Scientist: An arginine on a short helix stands out among the strands and loops of this site. The target is a cupin domain-containing protein from Actinomycetota, and the design is a 65-residue minibinder.

Target: MEAVNIFSAENLEGRVDVARALRSTATTMFIYDLAPGQSSSPYHYEYEEEWLLVIEGTIVVRAPDGEHPLERGDLVCFPPGPAGAHKLMNRSESPARTLMFSSSRVPAVSVYPDSDKIAVWPGDDANELIFKRSTAVPWSDGEEGWDKAL

Starting binder: GRFELTKRETRTFEDQGETIRVTSITIKEYDGDDITIYKTIKVVFTDPDGTRVIIVRMKRPEKRN

The predicted pose of the binder on its target:
């Protein structure tokens, strides 16, 4: 049996990638450490159900219906799609620590409403690809005469 | 070179009149001892106003270690 101790595990840029460390293939799981004044990621939503547990400290979560203060022991479920959009923020004077986890299915999509972006995780060894949604073109763009037998 | 389709996966996401369909395609090209990996990512947005697409193609050599 392998185990990770989240209090001693290697922390890279305020994150512990627990699922990768334990070689999970069906789940994403991260510890996020937020210094005072820090945020873990931009406001976004995914198409996986995602859970948040506050392990230590306090945070504010921006959601579609407003901002919600959370403290140690609070647990939240973010539904798939726009209703589950969130941004975690530490507006306190002390460090905060959270656990976030979800199912992991590929290809995966994240949407960033504030910046009009979509991110795609293709799976395997490929990195995340991020696009402005405005770069999408009509499927017929550049296909003049597509409706002719030529 | 010889081409082999090694992956084609599609997922569909639907949300209040918008559908997002993502397809990931991987093809390997064998040319002597060289292997090149081609990936195509196609994102299709469909709503009442029509269909829009993003297509990205990437290639990289296969890493042996």
């Amino acid at each position: 049996m392998e185990a990770v101790n989240i209090f001693s595990a290697e922390n890279l840029e305020g994150r512990v990638d627990v699922a990768r460390a334990l070689r999970s293939t069906a789940t994403t799981m991260f510890i996020y450490d937020l210094a005072p004044g820090q945020s873990s990621s931009p406001y976004h939503y995914e198409y996986e159900e995602e859970w948040l547990l506050v392990i230590e400290g306090t945070i504010v979560v921006r959601a579609p219906d407003g901002e919600h203060p959370l403290e140690r022991g609070d647990l939240v479920c973010f539904p798939p799609g726009p209703a589950g959009a969130h941004k975690l923020m530490n507006r306190s004077e002390s460090p905060a620590r959270t656990l976030m986890f979800s199912s992991s299915r590929v290809p995966a999509v994240s949407v960033y409403p504030d910046s009009d972006k979509i991110a795609v995780w293709p799976g395997d060894d490929a990195n995340e690809l991020i696009f402005k949604r405005s770069t999408a073109v009509p499927w017929s763009d550049g296909e003049e005469g597509w409706d002719k037998a030529l | 070179g010889r081409f082999e389709l090694t992956k084609r996966e599609t997922r569909t996401f639907e949300d209040q009149g918008e559908t997002i369909r993502v397809t990931s395609i991987t093809i390997k090209e064998y040319d002597g001892d060289d292997i090149t990996i081609y990936k195509t990512i196609k994102v299709v947005f469909t709503d009442p106003d029509g269909t829009r697409v993003i297509i990205v193609r990437m290639k990289r050599p296969e890493k042996r270690n």

Colleague: That is target R133, which pairs with binder E18. All structures and outcomes here are computed, so they are plausible guesses rather than measurements. Each mutant is compared with the template, the best design so far.

Scientist: Is K7A+E9A+I54A worth synthesizing for tighter binding?

Colleague: No, it is predicted to bind worse. Binder A7 loses the salt bridge to target D124, a possible cause. Position 9 has little contact to lose, and A54 still meets target F131 and A136.

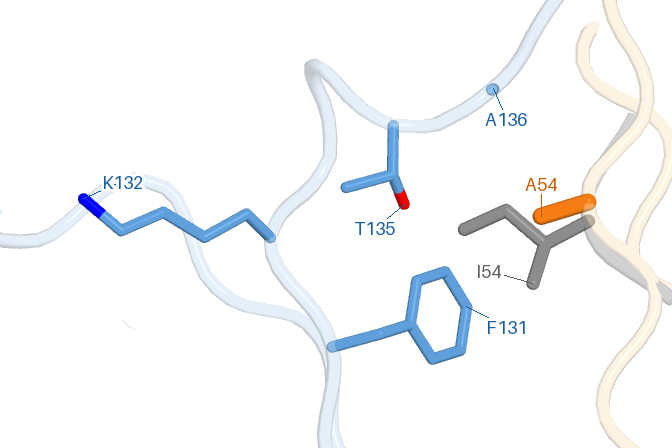
I54A near target F131 and A136, with the old side chain gray, the new one orange and target residues blue. The close-ups each come from a single predicted structure, whose polar contacts are dashed; the text goes by what most predictions agree on, which may be fewer bonds.

Scientist: Is F13W+D15L+V53M an upgrade over the template?

Colleague: No, a large predicted downgrade, with no reliable placement. The template's F13 rests against target Y47 and V109, and its D15 against target P82. Tryptophan may be too bulky, but any of the three mutations could be responsible.

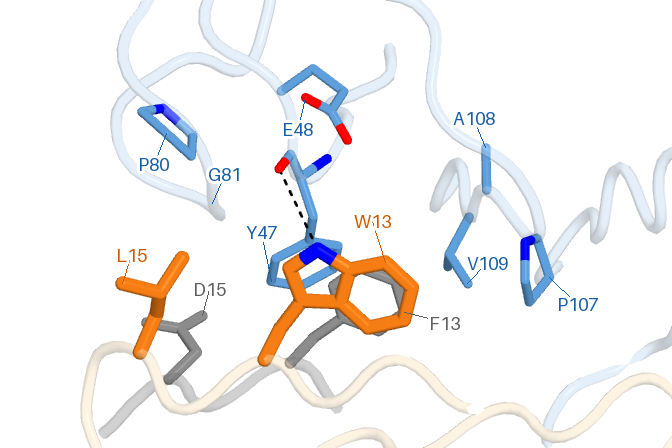
F13W+D15L near target Y47, P107 and V109.

Scientist: Verdict on K39V+D47N+I54V?

Colleague: Detrimental, as modelled. Binder V39 gives up target D124 and A126, while N47 only grazes target R133. The fourth strand appears to slip, with V54 leaving target F131 to pair with the backbone of target V137.

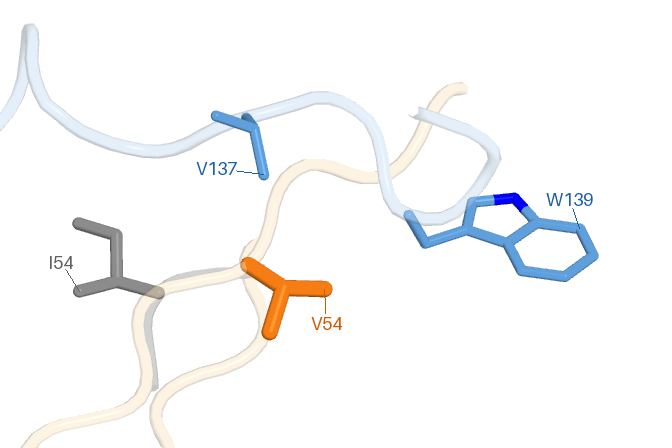
I54V near target V137 and W139, with the old binder laid onto the new pose.

Scientist: How would you categorise F13M+V53I?

Colleague: Affinity-reducing, by prediction. Binder M13 keeps target Y47 and V109, and I53 keeps its backbone bond while adding target W139. The contacts don't explain the decline.

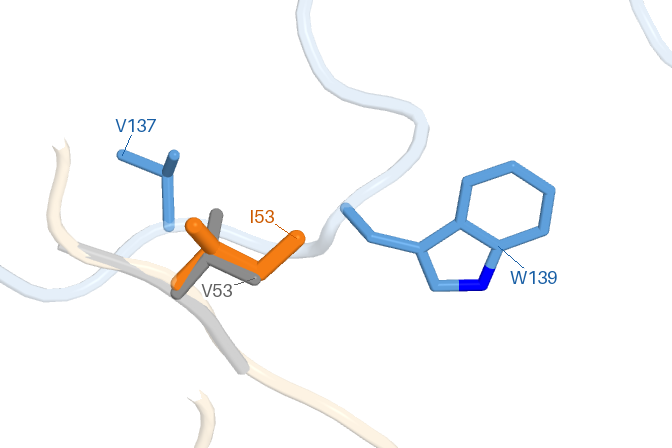
V53I beside target V137 and W139.

Scientist: Is I54W+R60T worth making?

Colleague: Probably not; predicted binding looks unchanged. Binder W54 stays on target F131 and trades target A136 for L129, so a large ring seems to fit. T60 loses only a faint touch on target D125.

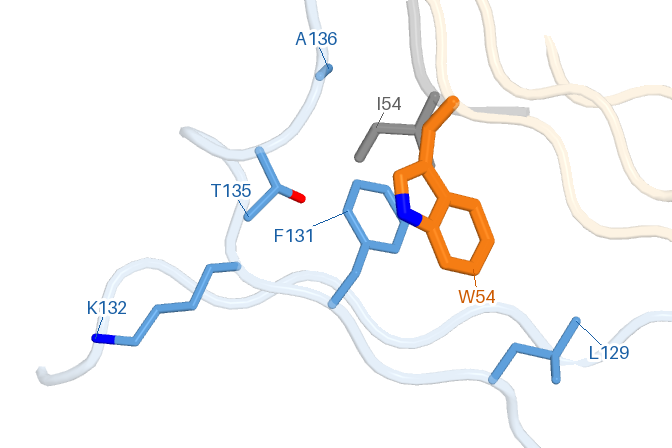
I54W among target L129, F131 and A136.

Scientist: Is F13M+K39A an upgrade?

Colleague: No, a steep computed downgrade, without a dependable pose. Alanine cannot reproduce the salt bridge from binder K39 to target D124, and position 13 loses its ring. The two losses may compound.

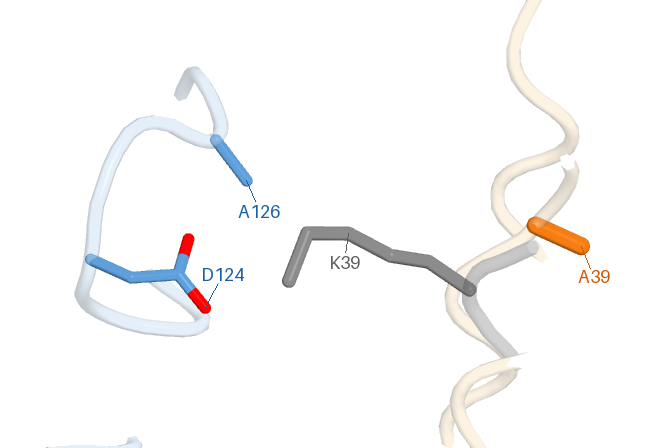
K39A near target D124 and A126, laid onto the template's pose.

Scientist: Verdict on K7N+V56I?

Colleague: Predicted to be detrimental. Binder N7 lets go of target D124, as might be expected of a shorter, uncharged side chain. I56 keeps target F131, but binder I41 and M58 both lose target L129.

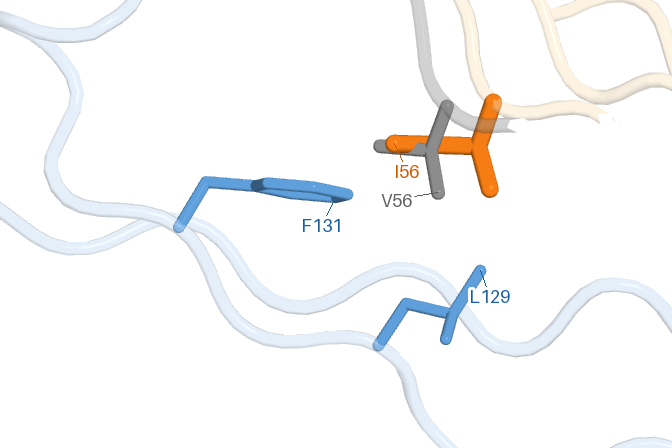
V56I beside target L129 and F131.

Scientist: Which category fits K7H+D15V?

Colleague: Affinity-reducing, as computed. Binder V15 moves from target P82 to Y47 and V111, while H7 lacks the bridge to target D124. Losing that bridge again accompanies a decline, though never in isolation.

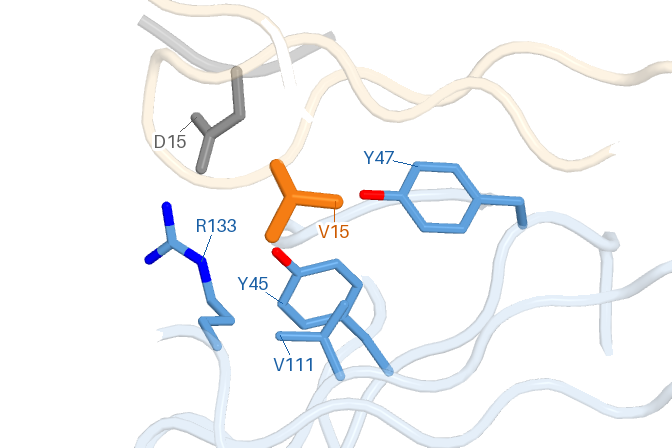
D15V near target Y47 and V111, with the old binder laid onto the new pose.

Scientist: Is S24N+I41V worth synthesizing?

Colleague: No, it is expected to bind far worse, and its placement is uncertain. The template's I41 lies against target P122 and L129, with binder S24 brushing the same proline. Shortening one while enlarging the other may spoil the fit.

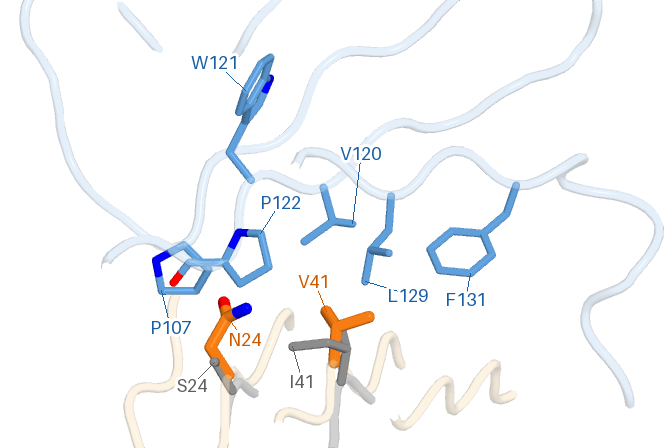
S24N+I41V near target P122 and L129, laid onto the template's pose.

Scientist: Does E9L+R11Y+F13N upgrade the template?

Colleague: No, it is a large predicted downgrade with no trustworthy pose. Binder R11 normally bridges to target E48 and hydrogen-bonds to the backbone of target R105 and P107. Tyrosine presumably cannot replace that network, and N13 removes a hydrophobic ring next door.

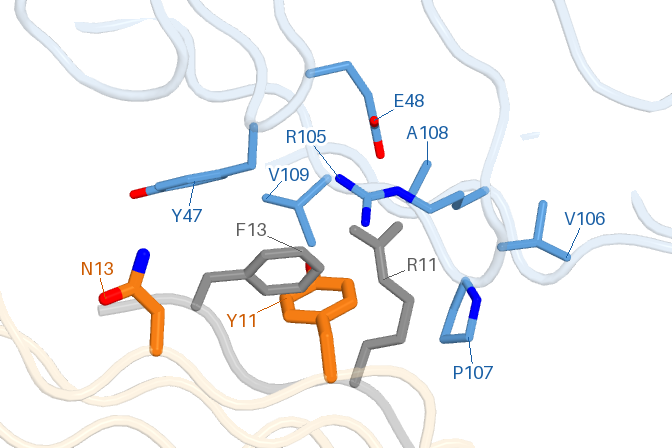
R11Y+F13N near target Y47, E48 and P107, laid onto the template's pose.

Scientist: Verdict on K39Q+G50E+I54V?

Colleague: Beneficial in the prediction, so this becomes the template. Binder Q39 gives up the bridge to target D124, which is evidently dispensable here, and E50 only brushes target P138. This time V54 stays on target F131 and A136, adding T135. Elsewhere, binder D15 gains a salt bridge to target R133, and E14 a backbone bond to target Y47. These may help, but no single mutation can be credited.

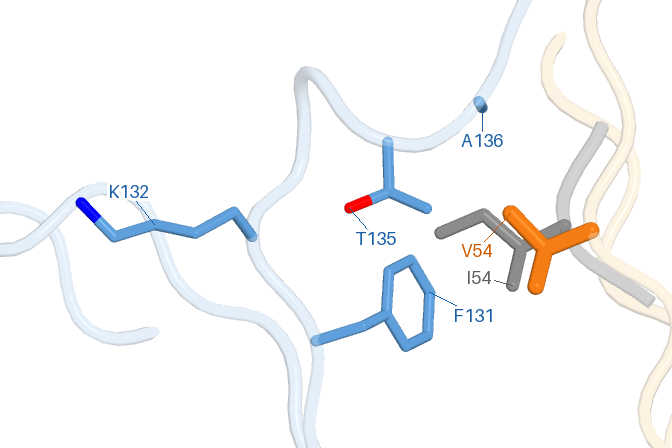
I54V among target F131, T135 and A136.

Scientist: How would you categorise R11K+V22Q+R52G?

Colleague: Strongly affinity-reducing, as modelled, with no settled pose. Lysine keeps binder R11's charge but lacks its broad hydrogen-bonding group. Q22 puts a polar group by target P107, and G52 removes a side chain that bonds to the backbone of target R133 and A136. Each could hurt.

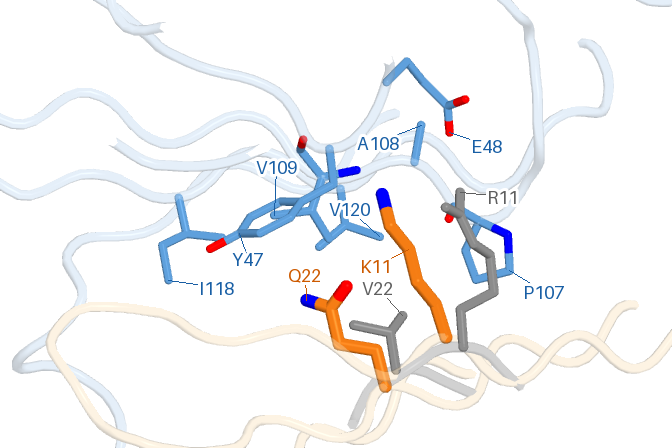
R11K+V22Q near target E48, P107 and V120, laid onto the template's pose.

Scientist: Is E18R+R52K worth making?

Colleague: No, weaker binding is predicted. Binder R18 faces target R133 with a like charge in place of a salt bridge, and K52 loses the hydrogen bonds to the target backbone. Both plausibly loosen the hold around that helix.

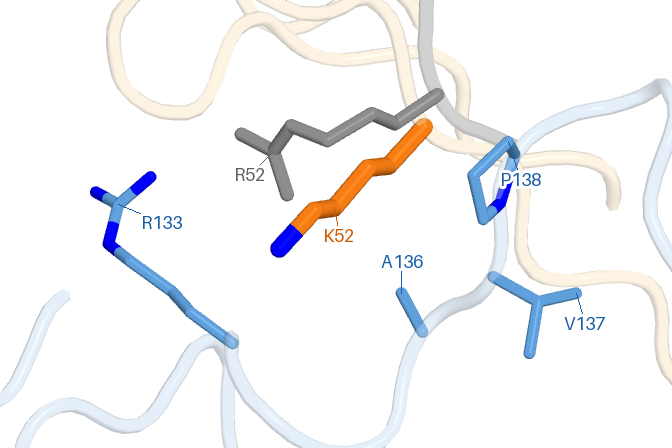
R52K near target R133, A136, V137 and P138.

Scientist: Is E9L+M58Y an upgrade?

Colleague: Yes, a predicted upgrade, and the new template. Binder L9 settles onto target V106 and P107, nonpolar residues that glutamate only skims. Y58 meets target N127 as methionine does, and binder S24 gains a bond to the backbone of target P122. The leucine is a tempting explanation, but its effect isn't isolated.

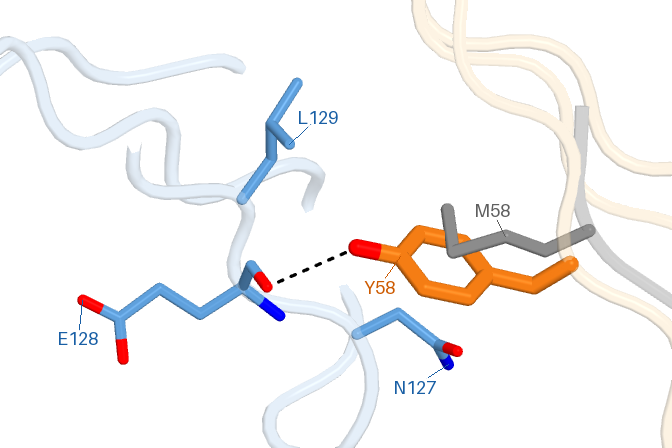
M58Y beside target N127, E128 and L129.

Scientist: Verdict on I20K+I41N?

Colleague: Severely detrimental by prediction, with no convincing pose. Binder N41 puts an amide where isoleucine covers target P122 and L129, and K20 brings positive charge near target I118 and R133. Both look chemically mismatched.

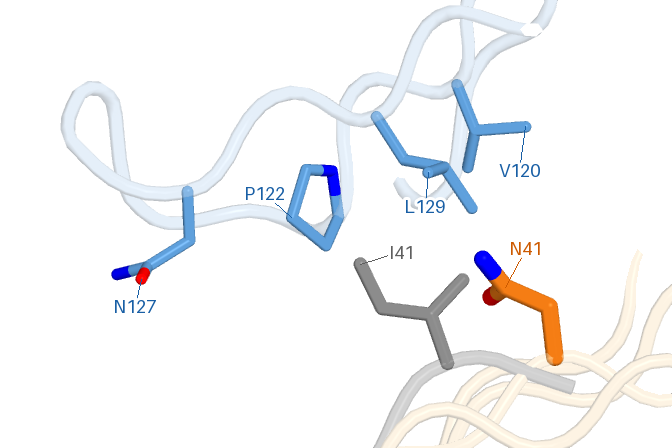
I41N near target V120, P122 and L129, laid onto the template's pose.

Scientist: Which category fits F45L+V56S?

Colleague: Affinity-enhancing, as computed, so both are carried forward. Binder L45 only skims target I118, F131, R133 and A136, where phenylalanine sits snugly, and S56 keeps target L129. Binder I41 gains target V120, and V54 gains target L129. Smaller side chains may let their neighbours settle closer, though other contacts are lost.

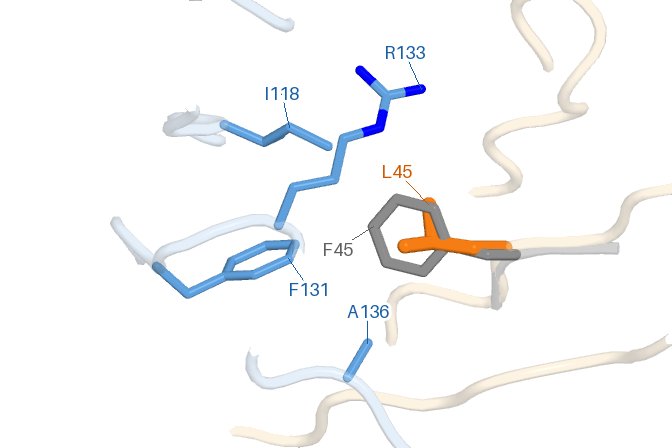
F45L among target I118, F131, R133 and A136.

Scientist: Is R8E+Q16N+S24V worth synthesizing?

Colleague: Probably not; modelled binding is about the same, so the template stays. Binder N16 trades a hydrogen bond to target Y45 for contact with target P82, and V24 adds target P122. Position 8 makes no lasting contact either way.

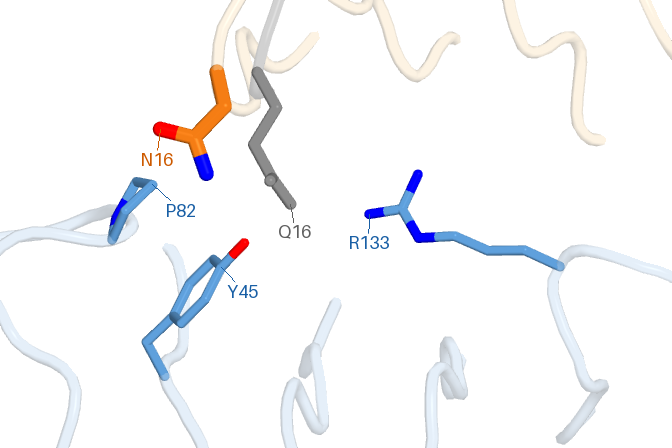
Q16N near target Y45, P82 and R133.

Scientist: Is R11E+D15M+I20E an upgrade?

Colleague: No, a large predicted downgrade, and the binder cannot be placed reliably. Its E11 would face the like-charged target E48, while M15 cannot reproduce aspartate's side-chain bonds to target Y45, Y47 and R133. E20 also puts a charge near target I118.

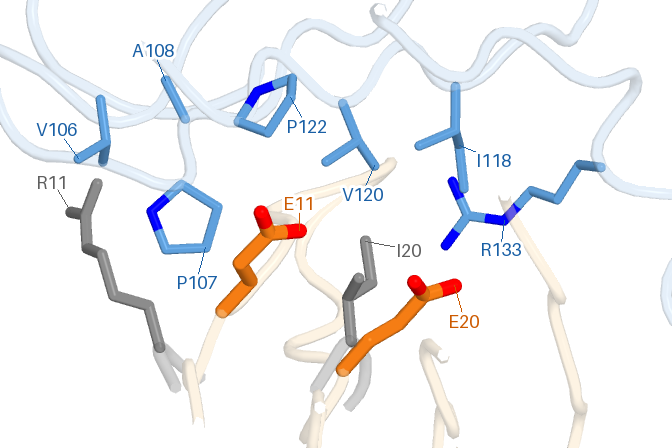
R11E+I20E near target P107, I118 and R133, laid onto the template's pose.

Scientist: Which design is best overall?

Colleague: The one carrying E9L+K39Q+F45L+G50E+I54V+V56S+M58Y, predicted to be far better than the start, with a confidently modelled interface.

Final binder: GRFELTKRLTRTFEDQGETIRVTSITIKEYDGDDITIYQTIKVVLTDPDETRVVISRYKRPEKRN

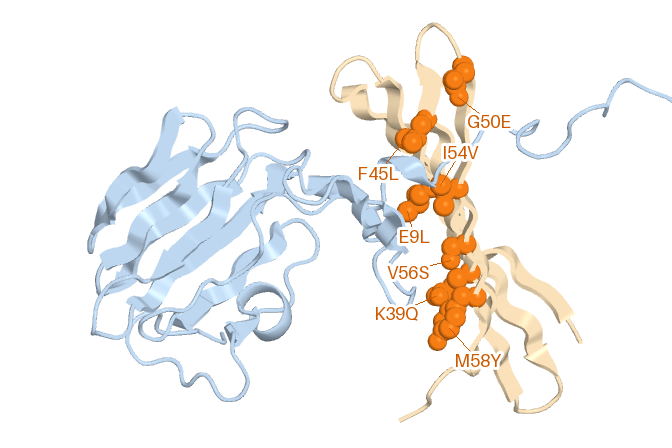
The final complex, with the target pale blue, the binder pale orange and side chains that differ from the start as orange spheres.

Scientist: What does this target want from a binder?

Colleague: The predictions favor matched charges around a nonpolar centre, though grouped mutations make each preference an inference. Keep binder R11 for target E48 and the nearby backbone, K7 for target D124, and acidic D15 and E18 for target R133. Binder R52 bonds to the target backbone there, while V53 pairs backbones with target V137.

For packing, they favor binder F13 on target Y47 and V109, L9 on target V106, V22 on target P107 and V120, and I41 on target V120, P122 and L129. Binder position 54 accommodates hydrophobic side chains of different sizes beside target F131, positions 45 and 56 can shrink together, and 39 can be glutamine. Avoid reversing the paired charges, swapping the interface arginines for lysine, replacing F13, or putting polar side chains at binder positions 20, 22 and 41.